Scientist: The target is the carrier domain of the highly reducing polyketide synthase xilA from Penicillium rubens: ETVTFVTDAIRTTVAGMLFIDPSVVKENHTVVDHGIDSLLAAEFRTWLNSSFGKNISMLKLMDARSSIGSIAQVIVEEA

The starting nanobody, numbered sequentially along its chain like the target, is: EVQLVESGGGLVQAGGSLRLSCVASGITLGIKPVAWYRQPPGNERDWVATILKDLKFYADSVKGRFTVSRDNAKNTLYLQMNSLEPEDTATYYCWDSFYNIWGQGTLVTVSS

Predicted structure:
């Protein structure tokens, strides 16, 4: 439940950045898999950290293992 | 027009309590995160708390003392601050993540 709410907030934000429907944004895929380049990734990082008071690095966000769902899990675990 | 307006700040003695309000207009506070930040005198803004639906996240320095909440009918975000310490002295701002907008802030001064 907690991870789902965070995942959905991330999905809707990524979708807004890409001008696509949130239903197309897959939680088991990375932000890069959805077409976010390094400029949009920086904007996403800023939004994410500002929203949850975190300091997640660009390196972590661009990691091939950092799916949208795993990022949400990190937000919840580091709460 | 989209606005956030904070209120409820003031002078309080250490150990006391205050409740801050953030009234949103021009938007409905919704499914995106909404947050409280604070800026101590001469310092940068620090994250305090976030509410996302019924989920609440807190900075370690306020955990157990502050409670964030939301009244959807009044389109209002609240911050209940208990057991206040002089280190809590700051201007408190609310921030909406969807529009990336800030309120003008409300000053809280905690005296010894």
């Amino acid at each position: 439940e907690t991870v789902t709410f965070v995942t959905d907030a991330i999905r809707t934000t990524v979708a807004g950045m890409l001008f696509i429907d949130p239903s197309v944004v897959k939680e088991n895929h990375t932000v890069v898999d959805h077409g976010i380049d390094s400029l949009l990734a920086a904007e996403f990082r800023t939004w994410l950290n500002s929203s949850f008071g975190k300091n997640i690095s660009m390196l972590k966000l661009m990691d091939a293992r950092s799916s949208i769902g795993s990022i949400a899990q990190v937000i919840v675990e580091e709460a | 027009e989209v606005q956030l307006v904070e209120s409820g700040g003031g002078l309080v003695q250490a150990g006391g309590s205050l409740r801050l309000s953030c009234v949103a207009s021009g938007i409905t506070l919704g499914i995106k995160p909404v947050a409280w930040y604070r800026q101590p005198p001469g310092n940068e803004r620090d994250w305090v708390a976030t509410i996302l639906k019924d989920l609440k996240f807190y900075a370690d320095s306020v955990k157990g003392r502050f409670t964030v909440s939301r009244d959807n009918a009044k389109n209002t975000l609240y911050l209940q601050m208990n057991s206040l310490e002089p280190e809590d002295t700051a201007t408190y701002y609310c921030w909406d993540s969807f529009y990336n907008i800030w309120g003008q802030g409300t000053l809280v001064t905690v005296s010894s």

Colleague: All structures and outcomes here come from computed predictions, with no affinity measured.

Scientist: How does the binder mutation p.Pro33Ile fare?

Colleague: It is predicted to impair binding severely. Binder Pro33, in CDR1, rests against target Trp47, Ser51 and Phe52. With isoleucine there, the nanobody cannot be placed reliably on the target. Isoleucine is nonpolar too, so the loss may reflect its branched shape or the removal of proline's constraint on the backbone. The starting design remains the running best.

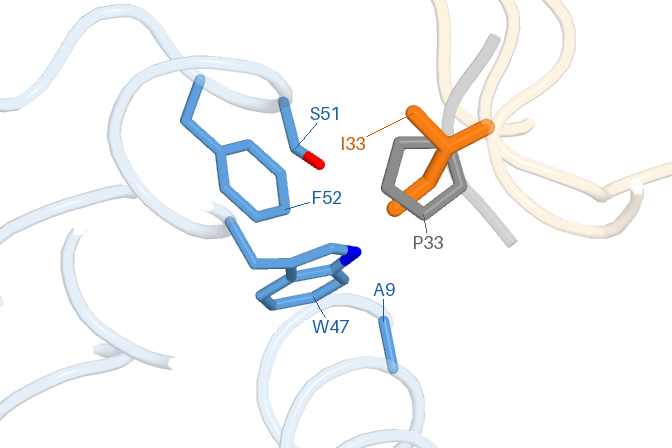
Close-up of p.Pro33Ile, with the old side chain in gray, the new one in orange, and target Ala9, Trp47, Ser51 and Phe52 in blue. Dashes in these pictures mark polar contacts in a single prediction; the description keeps to bonds found in a majority of the models.

Scientist: What about p.Pro33Met at the same position?

Colleague: That design ranks far lower than the start and is set aside. Proline's contacts give way to an uncertain binding arrangement. Methionine can bend to fit many hydrophobic sites, so I infer that a flexible side chain is a poor substitute for the compact ring here.

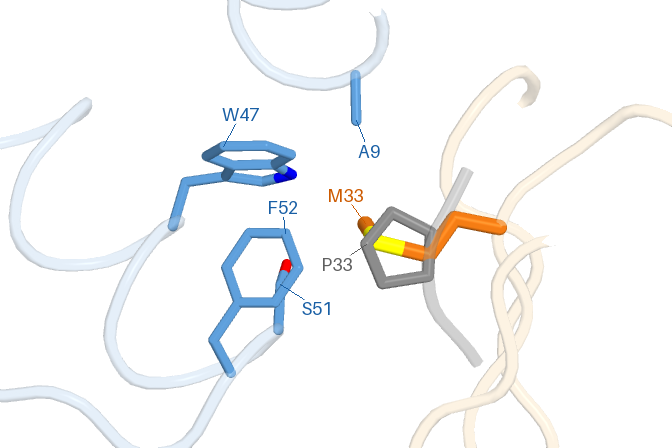
The p.Pro33Met mutation beside target Ala9, Trp47, Ser51 and Phe52.

Scientist: What does p.Lys53Tyr do in CDR2?

Colleague: It is predicted to improve binding, and this design becomes the running best. Both lysine and tyrosine lie against target Phe5, so the partner is unchanged. An aromatic ring may suit that phenylalanine better, or removing the positive charge may help; the contacts don't distinguish the two.

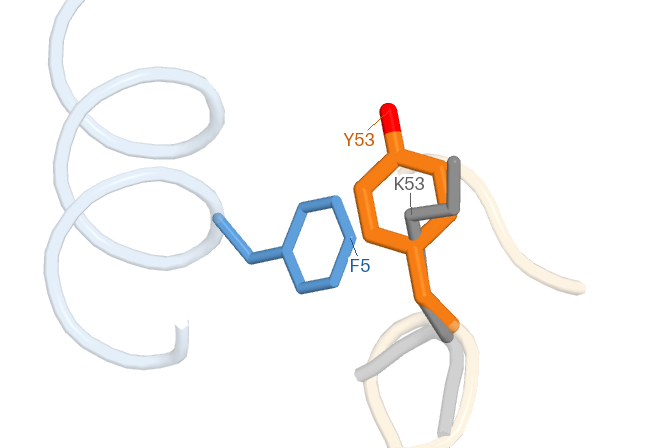
The p.Lys53Tyr mutation next to target Phe5.

Scientist: With Tyr53 carried forward, what happens on adding p.Pro33His?

Colleague: The result is expected to be a much weaker binder, so Pro33 stays. Histidine offers a ring to target Trp47 and Phe52, but no dependable complex emerges. Its ring is polar and projects away from the backbone, whereas proline's closes onto it, which probably makes for a very different fit.

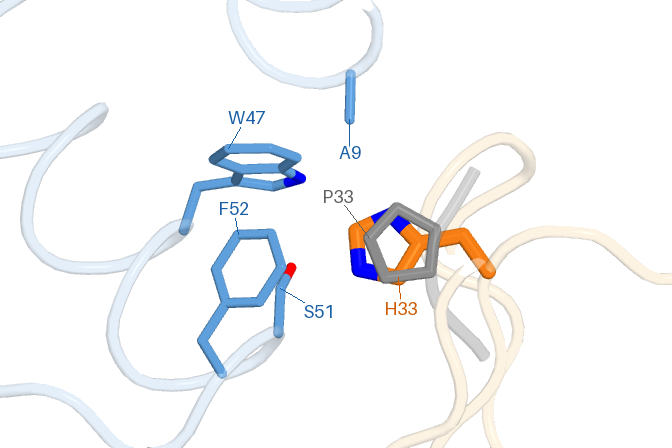
The p.Pro33His mutation among target Ala9, Trp47, Ser51 and Phe52.

Scientist: And p.Ile31Gly, nearby in CDR1?

Colleague: It outperforms the running best in silico and is kept alongside Tyr53. Neither isoleucine nor glycine touches the target consistently, but other contacts shift. Binder Pro33 gains target Ala9, while target Thr12 loses its packing with binder Lys32 and meets Phe98 of CDR3 instead. Glycine allows backbone angles that isoleucine cannot easily adopt, so it may let the loop settle differently against the target helix.

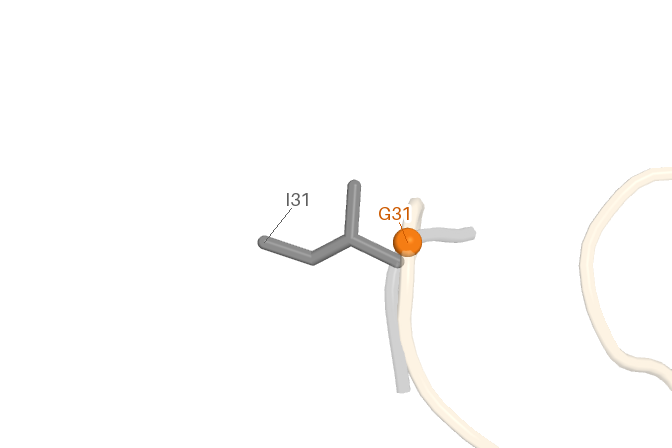
The p.Ile31Gly mutation, with no target residue close enough to be drawn.

Scientist: How does p.Phe57Asn compare with that design?

Colleague: It is predicted to weaken binding greatly and is dropped. Binder Phe57, in CDR2, covers target Phe52 and Ala79, both nonpolar. With asparagine, the position of the nanobody becomes uncertain. A small amide that prefers hydrogen bonds is plausibly a poor cover for this hydrophobic patch.

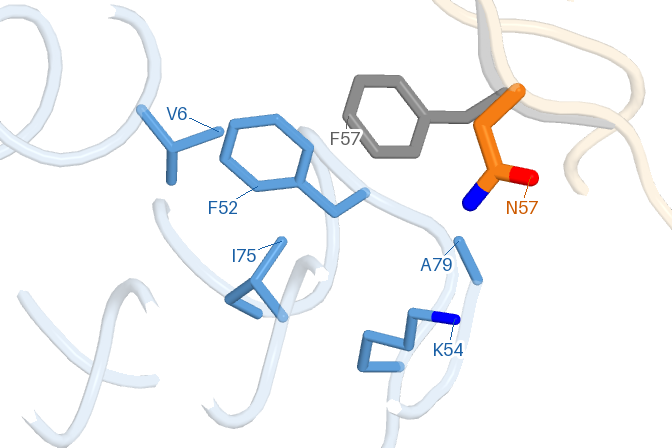
The p.Phe57Asn variant laid onto the earlier design's pose, with target Val6, Phe52, Lys54, Ile75 and Ala79.

Scientist: What comes of p.Trp95Ile in CDR3?

Colleague: This design ranks lower, so the running best keeps Trp95. The tryptophan lies across target Ser50 and Ser51, while isoleucine only grazes Ser50. Binder Pro33 also loses target Ala9, binder Phe98 moves from target Thr12 to Thr13, and binder Thr50 gains target Phe52. The broad indole seems to supply coverage that these rearrangements don't replace.

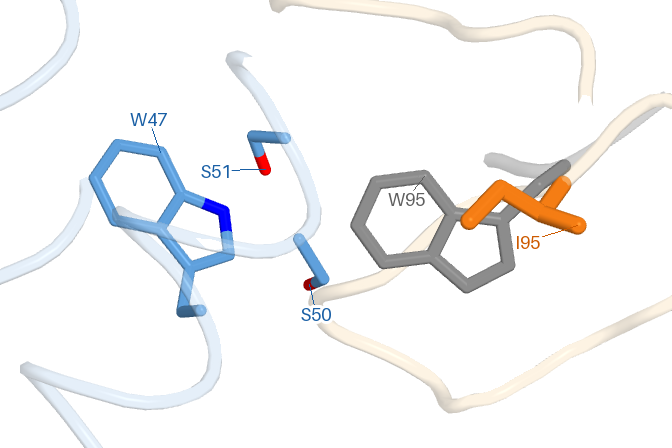
The p.Trp95Ile mutation with target Trp47, Ser50 and Ser51.

Scientist: Back at position 57, how does p.Phe57Leu do?

Colleague: It is predicted to strengthen binding, and Leu57 joins Gly31 and Tyr53 in the running best. Leucine keeps the contacts with target Phe52 and Ala79, so they don't require an aromatic ring. Nearby, binder Leu52 trades target Ala9 for Phe5, and binder Leu55 loses Phe5. My inference is that a somewhat smaller hydrophobic side chain still covers the patch while letting CDR2 sit more comfortably.

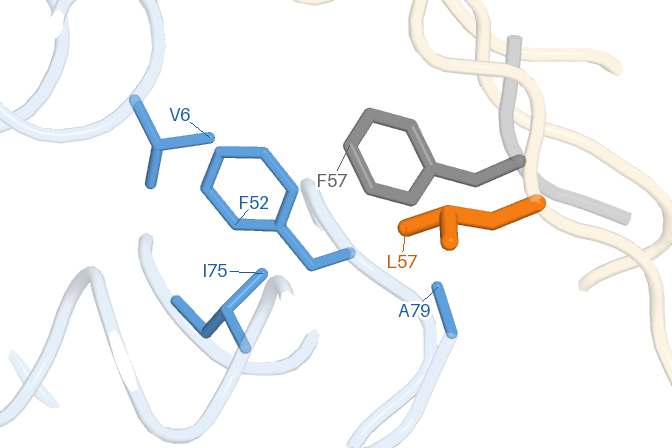
The p.Phe57Leu mutation near target Val6, Phe52, Ile75 and Ala79.

Scientist: What is the effect of p.Tyr53Glu?

Colleague: The design is expected to be a stronger binder, so Glu53 replaces tyrosine in the running best. Glutamate still leans on target Phe5, presumably through its methylene groups, and binder Leu55 gains contact with target Phe52. Lysine, tyrosine and glutamate all reach Phe5, which argues against aromatic stacking being the key. Their order would fit a preference for more negative charge, but no salt bridge appears, so that remains a guess.

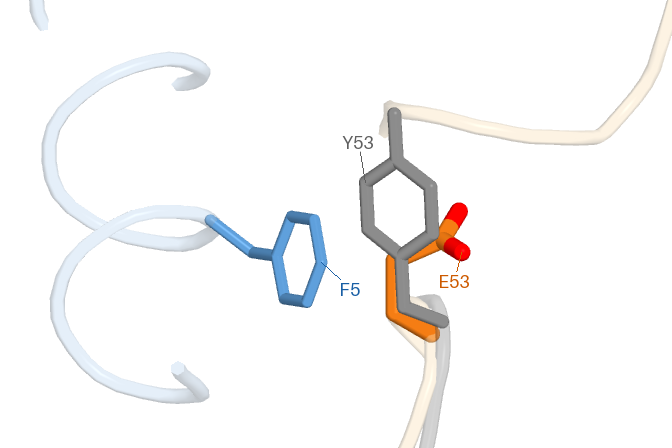
The p.Tyr53Glu mutation alongside target Phe5.

Scientist: And p.Leu55Asn, in the same loop?

Colleague: It underperforms in silico by a wide margin, and Leu55 is retained. That leucine touches target Thr2 and Phe52, linking two stretches that are far apart in sequence. The asparagine design has no trustworthy bound structure. Because the two side chains are broadly alike in shape, lost hydrophobicity is the likely cause.

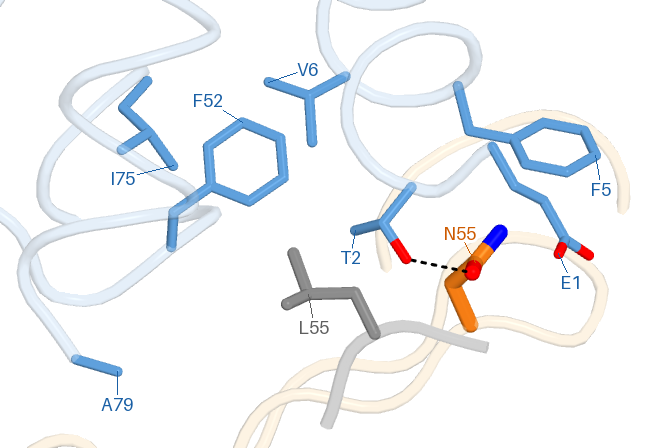
The p.Leu55Asn mutation with target Glu1, Thr2, Phe5, Val6, Phe52, Ile75 and Ala79.

Scientist: Where does p.Asp54Glu land?

Colleague: It ranks about level with the running best and isn't carried forward. Binder Asp54, in CDR2, forms a hydrogen bond to target Thr2. Glutamate preserves that bond and, being one methylene longer, also reaches target Phe5. Either acid appears to serve, and the added contact brings no clear predicted benefit.

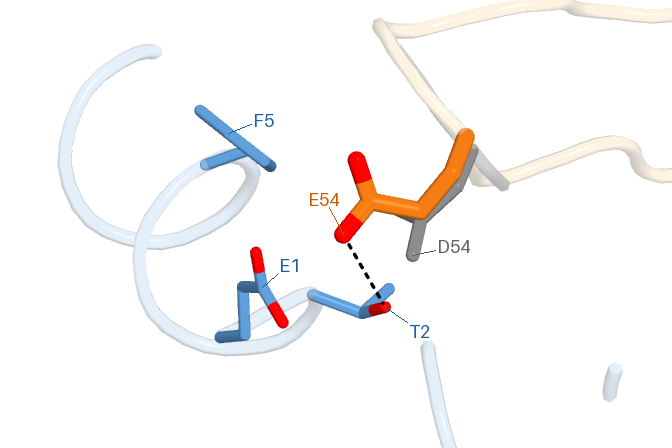
The p.Asp54Glu mutation beside target Glu1, Thr2 and Phe5.

Scientist: What about p.Thr50Lys?

Colleague: That mutation is predicted to impair binding sharply, leaving the running best unchanged. Binder Thr50, in CDR2, sits against target Ser51 and hydrogen-bonds to its backbone. With lysine, the complex is too uncertain to describe. Lysine can donate hydrogen bonds too, but its long, charged side chain probably cannot fit where a short one approaches the target so closely.

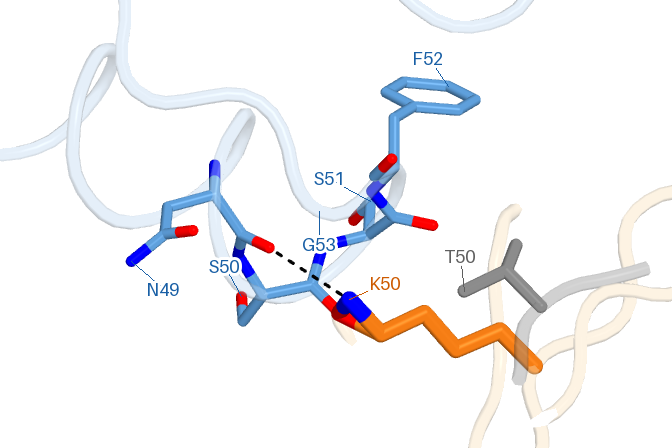
The p.Thr50Lys mutation with target Asn49, Ser50, Ser51, Phe52 and Gly53.

Scientist: How does the design with p.Leu57Arg rank?

Colleague: Far lower, so Leu57 stays. Arginine makes hydrogen bonds to the backbone of target Ile75 and Val76 and lies along Val76 and Glu78, while binder Asp54 gains packing against target Thr2 and Phe5. However, leucine's contacts with target Phe52 and Ala79 are gone. The new polar interactions apparently don't compensate for leaving that hydrophobic patch.

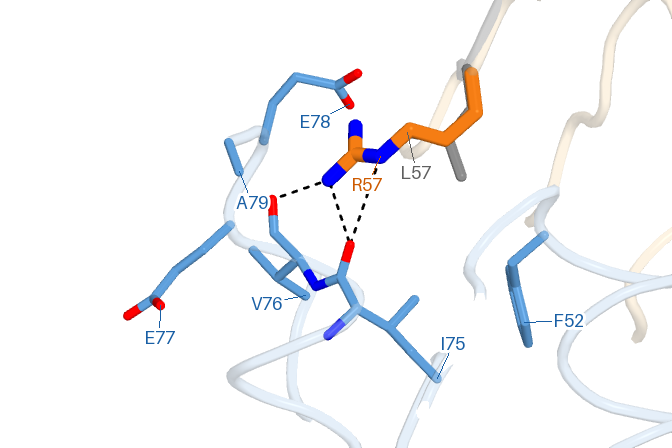
The p.Leu57Arg mutation near target Phe52, Ile75, Val76, Glu77, Glu78 and Ala79.

Scientist: With Gly31 now in CDR1, what does p.Pro33Leu give?

Colleague: A design expected to be a far weaker binder, which is not kept. In the running best, Pro33 nestles among target Ala9, Trp47, Ser51 and Phe52. Leucine yields no convincing placement on the target. As with isoleucine and methionine, hydrophobicity alone seems insufficient, even with a glycine nearby.

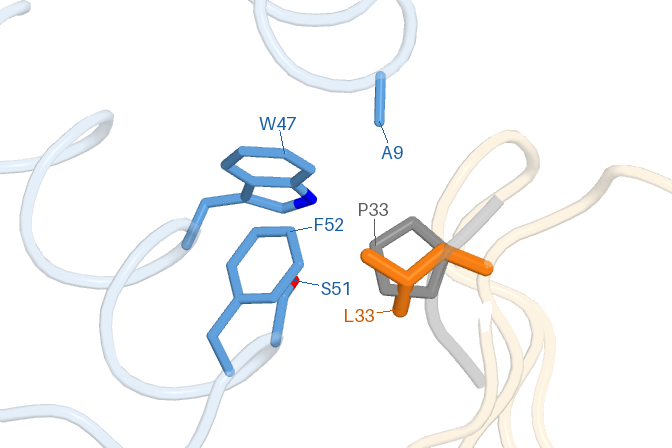
The p.Pro33Leu mutation among target Ala9, Trp47, Ser51 and Phe52.

Scientist: What happens with p.Leu57Thr?

Colleague: It underperforms in silico, though less severely than arginine, and the running best holds. Threonine keeps target Ala79 but loses target Phe52, and binder Asp54 again picks up packing against target Thr2 and Phe5. The shorter, more polar side chain seems to cover only part of the surface that leucine spans.

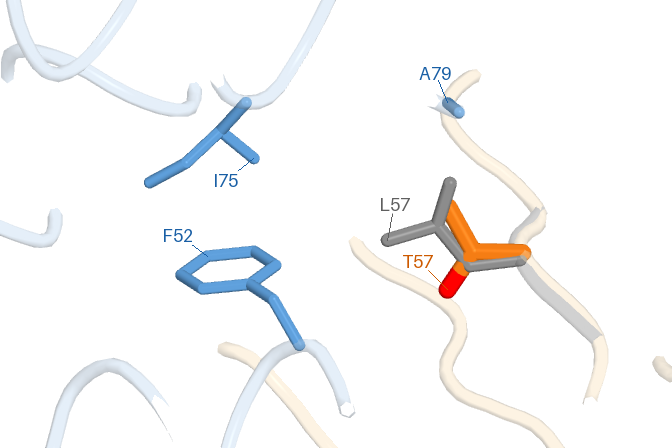
The p.Leu57Thr mutation beside target Phe52, Ile75 and Ala79.

Scientist: And p.Pro33Asp?

Colleague: It is predicted to weaken binding drastically, so proline remains. Where proline meets target Ala9, Trp47, Ser51 and Phe52, aspartate leaves no well-defined complex. It is fairly small, so bulk is unlikely to be the whole problem at this position. It both removes the ring and brings a charge to a largely nonpolar site, and either could be costly.

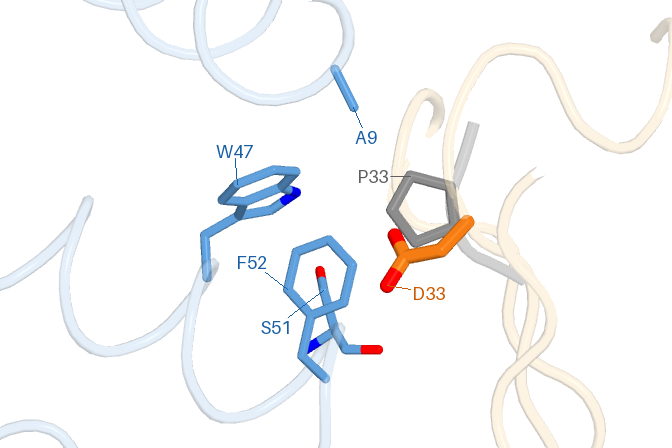
The p.Pro33Asp variant laid onto the earlier design's pose, with target Ala9, Trp47, Ser51 and Phe52.

Scientist: Which design comes out best overall?

Colleague: The one carrying p.Ile31Gly, p.Lys53Glu and p.Phe57Leu relative to the start, with Glu53 reached by way of tyrosine. It ranks far higher than the starting design, and its interface is predicted with confidence.

Its sequence is: EVQLVESGGGLVQAGGSLRLSCVASGITLGGKPVAWYRQPPGNERDWVATILEDLKLYADSVKGRFTVSRDNAKNTLYLQMNSLEPEDTATYYCWDSFYNIWGQGTLVTVSS

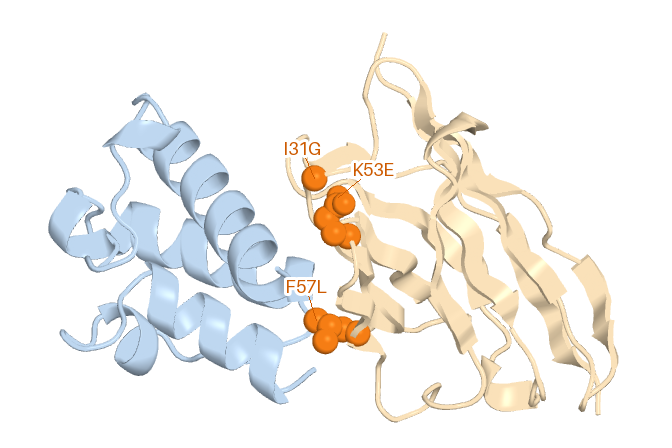
The whole final complex, with the target in pale blue, the binder in pale orange and the side chains that differ from the start as orange spheres.

Scientist: What does this target want from a binder?

Colleague: The predictions favor close, mostly nonpolar packing on a helical surface around target Phe5, Trp47 and Phe52. On the binder, that means proline at 33, leucine at 55 and 57, and a broad tryptophan at 95 over target Ser50 and Ser51. Threonine at 50 supplies a short side chain that bonds to the target backbone.

Other binder residues support the modelled interface, though no mutation tests them. Leu52 and framework Trp47 also meet target Phe52, framework Tyr37 bonds to the backbone of target Ser50, and Ser97 and Phe98 touch target Trp47.

Around that core, the predictions favor glycine over isoleucine at binder position 31, glutamate over tyrosine or lysine at 53, and either acid at 54. They argue against replacing Pro33, shrinking Trp95 to isoleucine, putting lysine at 50, or placing polar side chains at 55 and 57, even when the replacement makes new hydrogen bonds.